A binder for this site must cover a helical surface where small and nonpolar side chains lie among charged and amide groups, and any polar group it strips of water needs a new partner. The target is the CRISPR type III-A-associated protein Csm2 from Candidatus Curtissbacteria, and the binder is an 80-residue miniprotein.

Target sequence: MKSPVNVKDRVMDISVNLARVANWAADSYEQKEKLINFFLEQTEGYIKEVRQSKVSEDFEPVLAKFIREFKRLKSAKIQKNKNDWAEKAMTWGNILTHTAKLA

Starting binder: MSSLAKYLFRKLGYFYVNLGKSLKKRGINTPEAIKLVAAIKKVLDAPSPTEKQLKKQIKKLKKFAKKNGLPEVFKGGEDD

The two are predicted to dock like this:
Amino acid sequence: MKSPVNVKDRVMDISVNLARVANWAADSYEQKEKLINFFLEQTEGYIKEVRQSKVSEDFEPVLAKFIREFKRLKSAKIQKNKNDWAEKAMTWGNILTHTAKLA
Amino acid sequence: MSSLAKYLFRKLGYFYVNLGKSLKKRGINTPEAIKLVAAIKKVLDAPSPTEKQLKKQIKKLKKFAKKNGLPEVFKGGEDD
Repeated sequence: MKSPVNVKDRVMDISVNLARVANWAADSYEQKEKLINFFLEQTEGYIKEVRQSKVSEDFEPVLAKFIREFKRLKSAKIQKNKNDWAEKAMTWGNILTHTAKLA
Repeated sequence: MSSLAKYLFRKLGYFYVNLGKSLKKRGINTPEAIKLVAAIKKVLDAPSPTEKQLKKQIKKLKKFAKKNGLPEVFKGGEDD
């Protein structure tokens, strides 16, 4: 029997991953590029789990906006604007950390 | 990681970015600063840092920031 997904915990997993890739993009991009890509793929998987779950009405607009912005982050060329990319990723991690209780 | 560890990881990661910016802007590159940056990075790079490891680094960072007058390190990360 499959255990139910803890949506709030999964949102925090996304937030942790965003912190990892933000820090690596900012100061270790060349050394960590493959790890950044791995955790971005893992994050996309977590997003799919969250989307398949029931979330509160208050969290739905946060999630929708995050999904749009995450697609832009994942498709962006990090090397072109490493610090800007890292700041956007960290900012969304903070938003998700503070709104995870709504999920 | 535990829920508290995930939260502490997020906070430390955010503070780490601000620490780097603050040290660069102020031109601080003392051995103490270099050691602190390296210690925090080691914990953040670990696959599953413990609550204890994360709390220890946050305490050290707060102590360093007070000693060196760097309140900007915690901007935006202290409010929940």

Each step makes one or more substitutions in the incumbent, the best binder so far, and is compared with it. All structures, and all verdicts on whether binding gains, loses or holds, come from computation rather than measurement.

Step 1 is Met1→Glu, and predicted affinity decreases. The binder's terminal methionine only grazes target Arg20, and the glutamate variant has no reliable bound model, so the contacts do not explain the loss.

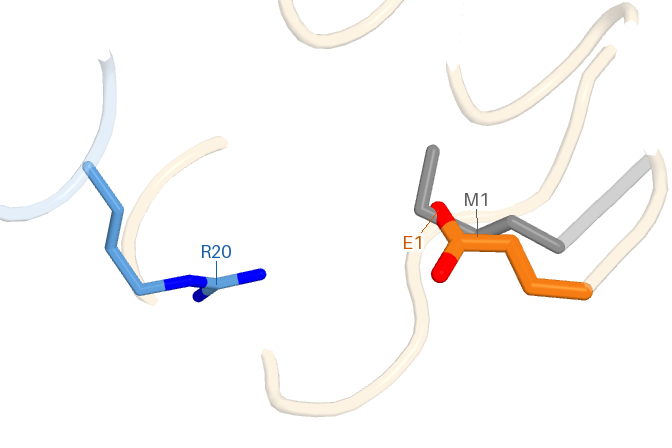
Met1→Glu near target Arg20, with the old side chain gray, the new one orange and target residues blue. Throughout, dashed lines are the polar contacts of just the one model drawn; only those that persist from model to model count as bonds in the text.

Step 2, Met1→Val + Asp45→Leu, brings a large decrease in predicted affinity. Asp45, on binder helix 2, hydrogen-bonds to target Trp24, which a leucine side chain cannot do. That may contribute, but the variant cannot be placed with confidence and neither substitution is tested alone.

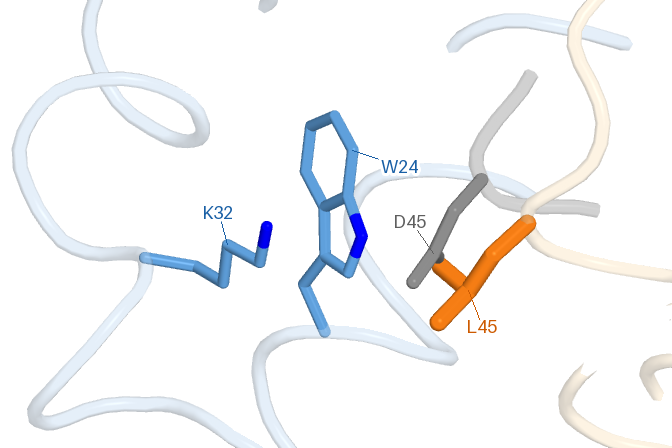
Asp45→Leu near target Trp24 and Lys32.

With Arg10→Val in step 3, predicted affinity increases greatly. The arginine, on binder helix 1, looks well connected, hydrogen-bonding to target Ser15, Asn94 and Thr97 and to the backbone of Ser15, Met90 and Gly93. Valine simply rests against Ser15, Val16 and Gly93. Meanwhile, binder Lys11 gains hydrogen bonds to target Asn94 and His98, and binder Val17 meets target Met90. Burying a long, charged side chain probably costs more than its bonds repay, whereas valine lets the helix settle. This variant becomes the incumbent.

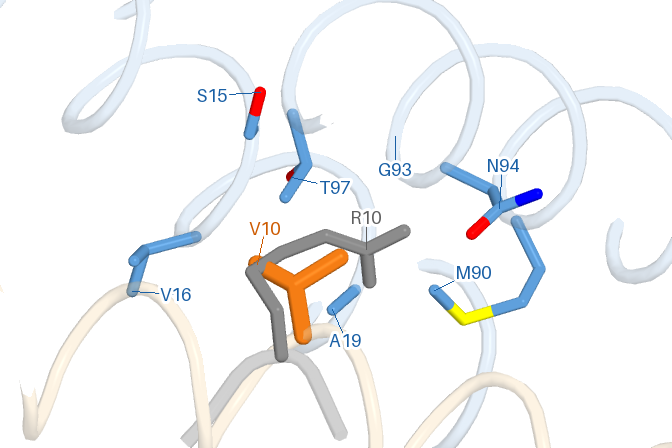
Arg10→Val among target Ser15, Val16, Gly93, Asn94 and Thr97.

Step 4 tries Tyr7→Ser, and predicted affinity decreases. The tyrosine on helix 1 lies against target Thr97, while serine only brushes Thr97 and Met12. Binder Lys11 also loses its hydrogen bonds, suggesting that the ring both covers surface and steadies this stretch of helix.

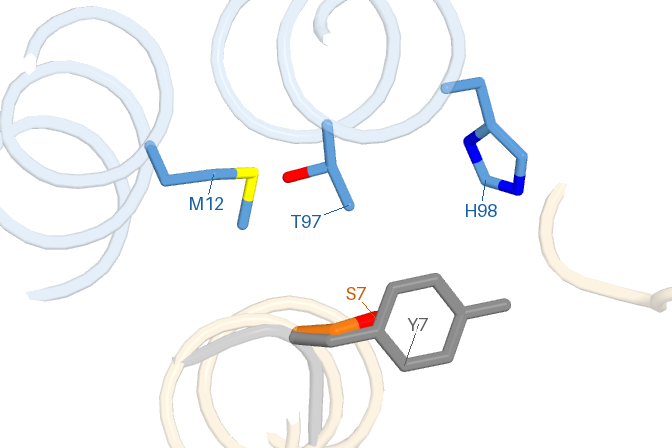
Tyr7→Ser near target Met12, Thr97 and His98.

In step 5, Gly13→Phe + Pro47→Met, predicted affinity decreases sharply. Glycine on helix 1 scarcely reaches target Asn23 and Met90, whereas phenylalanine presses on both and on Ala19. Met47 keeps the binder loop's backbone bond to target Arg20. Despite gains elsewhere, binder Val10 leaves target Gly93 and binder Lys11 loses its bonds. The ring may wedge the helices apart, though losing proline could also matter.

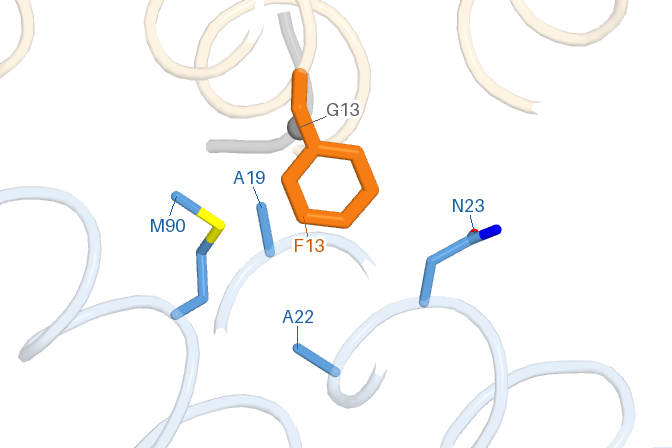
Gly13→Phe facing target Ala19, Ala22, Asn23 and Met90.

Step 6 combines Tyr7→Val + Gly13→Tyr, with another large decrease in predicted affinity. Val7 touches target Met12 instead of Thr97, and Tyr13 contacts target Ala19, Ala22, Asn23 and Met90. Binder Val10 and Lys11 suffer the same losses as in step 5. Crowding at position 13 is again plausible, but cannot be separated from the removal of Tyr7.

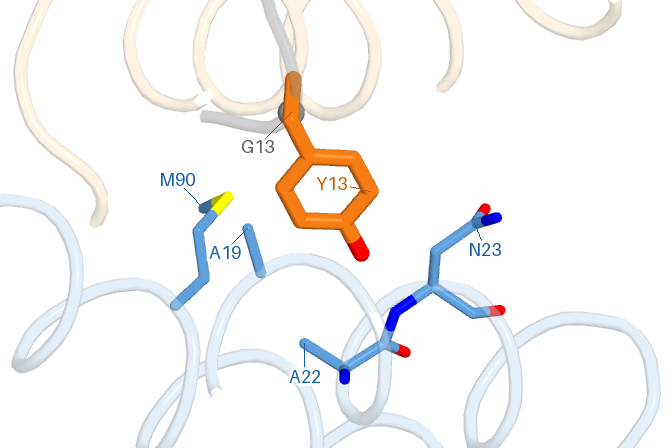
Gly13→Tyr facing target Ala19, Ala22, Asn23 and Met90.

Tyr14→Leu + Ala46→Gln, step 7, increases predicted affinity. Leucine on helix 1 covers target Met90 and Asn94 as tyrosine did, and the loop glutamine retains alanine's backbone bond to target Arg20. Binder Asp80 gains a salt bridge to target Lys101, while binder Val10 slips off target Gly93. Leucine may fit the flexible methionine better, but the contacts single out neither substitution. Both are carried forward.

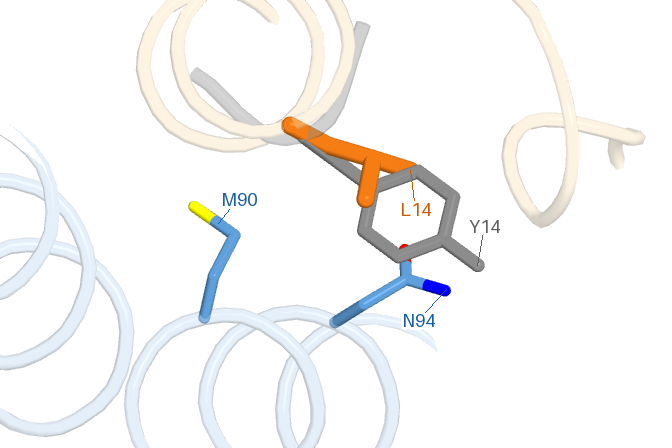
Tyr14→Leu beside target Met90 and Asn94.

Step 8, Phe9→Leu, leaves predicted affinity about the same. The ring on helix 1 spans target Val16, Ala19 and Arg20, while leucine reaches only Val16. A new backbone bond from binder Leu44 to target Arg20 may compensate. The incumbent keeps Phe9.

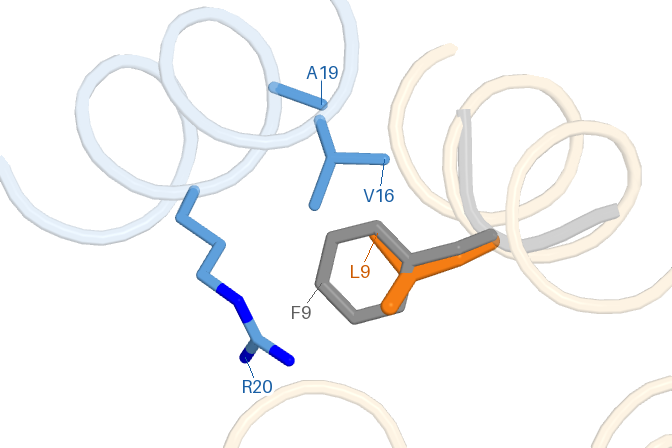
Phe9→Leu beside target Val16, Ala19 and Arg20.

After Lys6→Tyr in step 9, predicted affinity decreases steeply. This helix 1 lysine does two jobs: its hydrocarbon stem lies on target Met12 and Val16, and its charged tip pairs with target Asp9 and Asp13. Tyrosine preserves the packing but offers only a hydrogen bond to Asp13, so the missing charge is the likely cause.

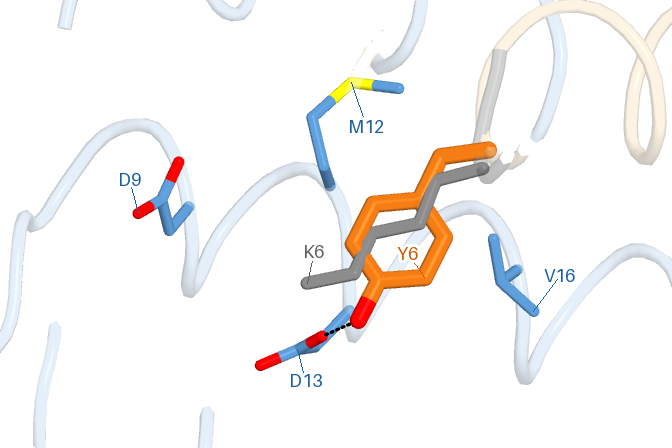
Lys6→Tyr near target Asp9, Met12, Asp13 and Val16.

Step 10 makes Leu44→Tyr, and predicted affinity decreases. The leucine on helix 2 lightly touches target Arg20 and Asn23, while tyrosine packs against Ala19 and Asn23. However, the salt bridges from binder Lys6 to target Asp9 and from binder Asp80 to target Lys101 disappear. Accommodating the ring may shift the binder at the expense of distant contacts.

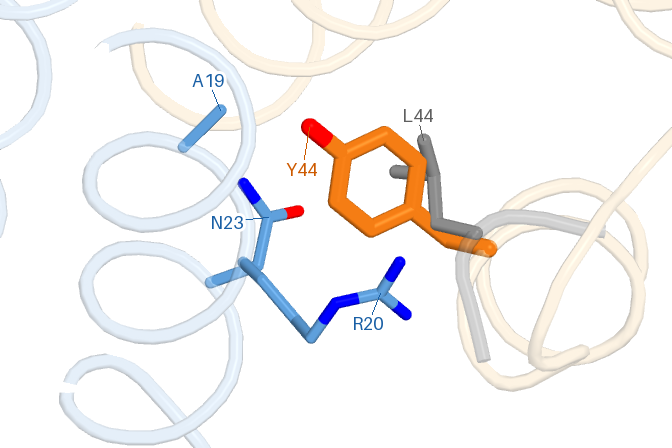
Leu44→Tyr near target Ala19, Arg20 and Asn23.

For Val17→Phe, step 11, predicted affinity increases. Valine on helix 1 touches target Met90, whereas phenylalanine reaches target Ala26, Ala86 and Glu87. The backbones of binder Gly13 and Leu44 also gain hydrogen bonds to target Asn23 and Arg20, respectively. The small alanines probably leave a nonpolar hollow that a ring can fill. Phe17 joins the incumbent.

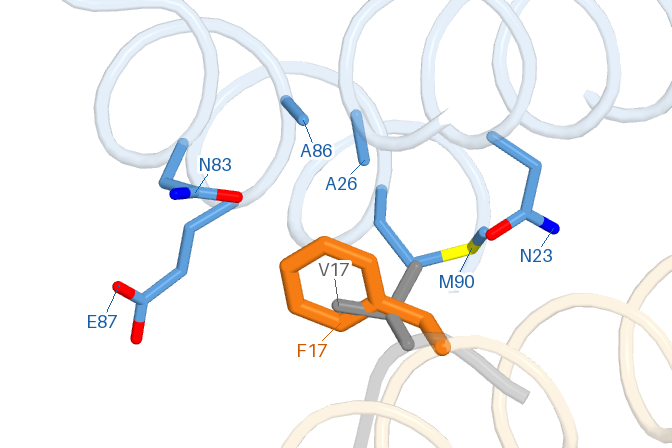
Val17→Phe among target Ala26, Ala86, Glu87 and Met90.

In step 12, Lys41→Gln, predicted affinity holds steady. The helix 2 lysine forms a salt bridge with target Asp27 and a hydrogen bond with Ser28, and glutamine hardly reaches either. These bonds may be worth little in competition with water. Binder Lys11 loses its bonds too, which cautions against blaming the earlier decreases on that loss alone. Lys41 stays.

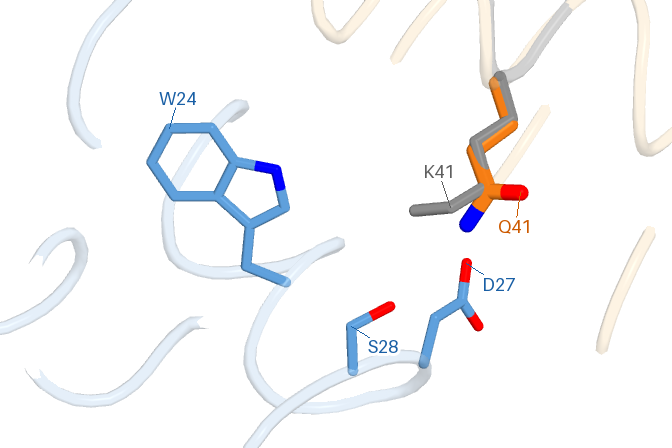
Lys41→Gln near target Trp24, Asp27 and Ser28.

Step 13 pairs Lys41→His + Asp45→Glu, again with no clear change in predicted affinity. Histidine makes no lasting target contact, while glutamate keeps the bond to target Trp24 and adds a salt bridge to target Lys32. Loss and gain may cancel, or both may be small. Neither substitution is kept.

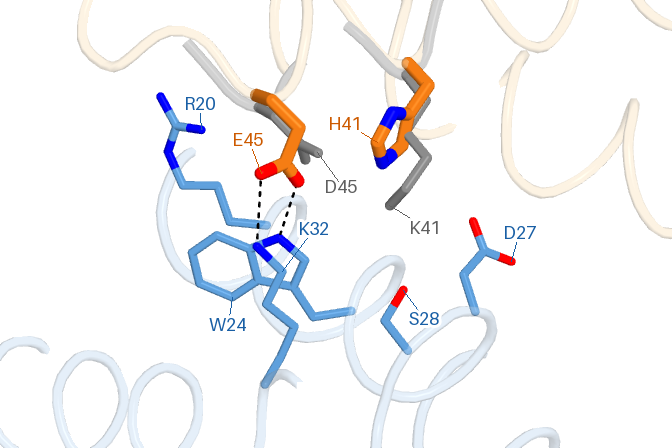
Lys41→His + Asp45→Glu near target Trp24, Asp27, Ser28 and Lys32.

With Gly13→Glu in step 14, predicted affinity is essentially unchanged. Glutamate keeps the backbone bond to target Asn23, adds a side-chain bond to it and touches target Ala19. In exchange, binder Phe9 leaves Ala19, binder Phe17 trades target Ala26 for Asn23, and binder Lys21 loses its salt bridge to target Glu87. Position 13 can therefore hold a side chain, perhaps if it is flexible, but the incumbent retains glycine.

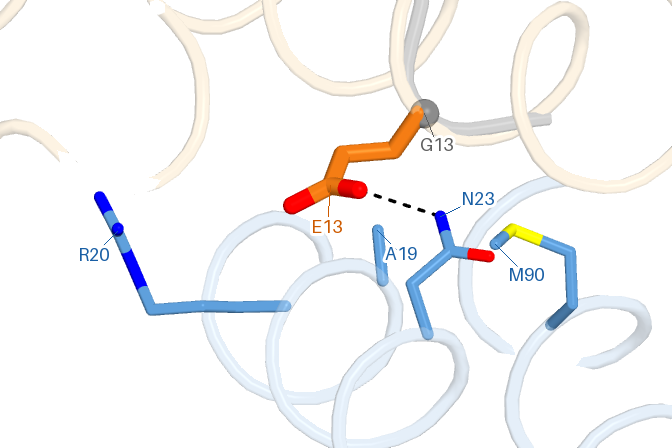
Gly13→Glu facing target Ala19, Arg20, Asn23 and Met90.

Step 15, Lys6→Arg, preserves predicted affinity. Arginine reproduces lysine's salt bridges to target Asp9 and Asp13 and its packing against Met12 and Val16. Set beside the tyrosine result, this suggests that a positive charge on a long stem is what counts. Lys6 remains.

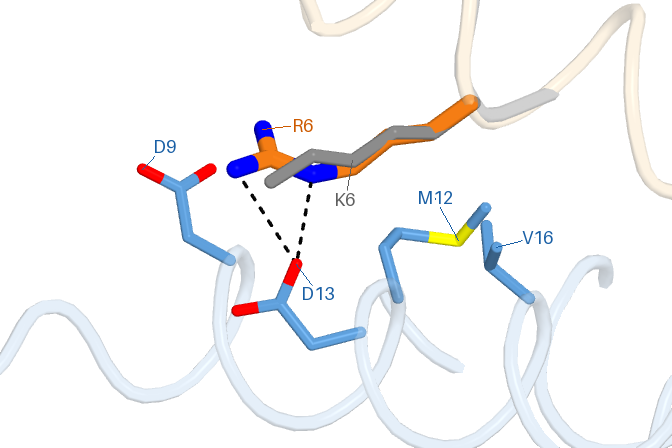
Lys6→Arg near target Asp9, Met12, Asp13 and Val16.

Step 16 is Met1→Arg, and predicted affinity stays level. In the incumbent, methionine rests on target Val16, while arginine finds no steady partner, so this terminal contact appears dispensable. The substitution is not adopted.

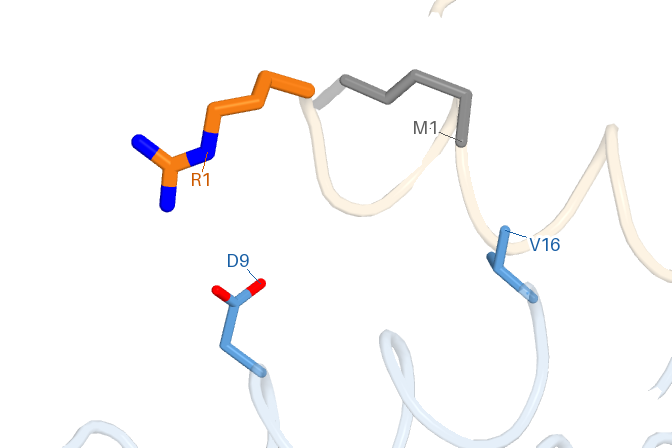
Met1→Arg near target Asp9 and Val16.

The best design overall is the incumbent from step 11, carrying Arg10→Val + Tyr14→Leu + Val17→Phe + Ala46→Gln. Its interface is modelled with confidence, and its predicted affinity is far above that of the start.

Final binder: MSSLAKYLFVKLGLFYFNLGKSLKKRGINTPEAIKLVAAIKKVLDQPSPTEKQLKKQIKKLKKFAKKNGLPEVFKGGEDD

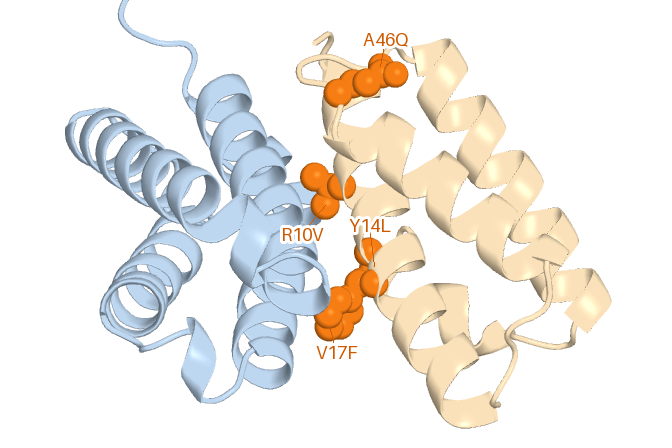
The whole final complex, with the target pale blue, the binder pale orange and the side chains that differ from the start as orange spheres.

Against this target, the predictions favor an interface carried mainly by binder helix 1. Position 6 calls for lysine or arginine opposite target Asp9 and Asp13, and position 7 does better with tyrosine than serine over target Thr97. Position 10 suits a small nonpolar side chain against target Ser15 and Val16, and position 17 an aromatic ring beside target Ala26 and Ala86. Phenylalanine or leucine serves at position 9, and leucine at 14 fits over target Met90, although its benefit is seen only together with binder Gln46. Beyond this helix, the backbone of binder residues 44, 46 and 47 holds target Arg20, an acidic side chain at 45 bonds to target Trp24, and position 41 is tolerant.

The predictions disfavor arginine at binder position 10, loss of the charge at 6, glutamate at 1, tyrosine at 44 and probably aromatic rings at 13. They reward a side chain whose size and charge match its surroundings more reliably than one that simply makes more contacts.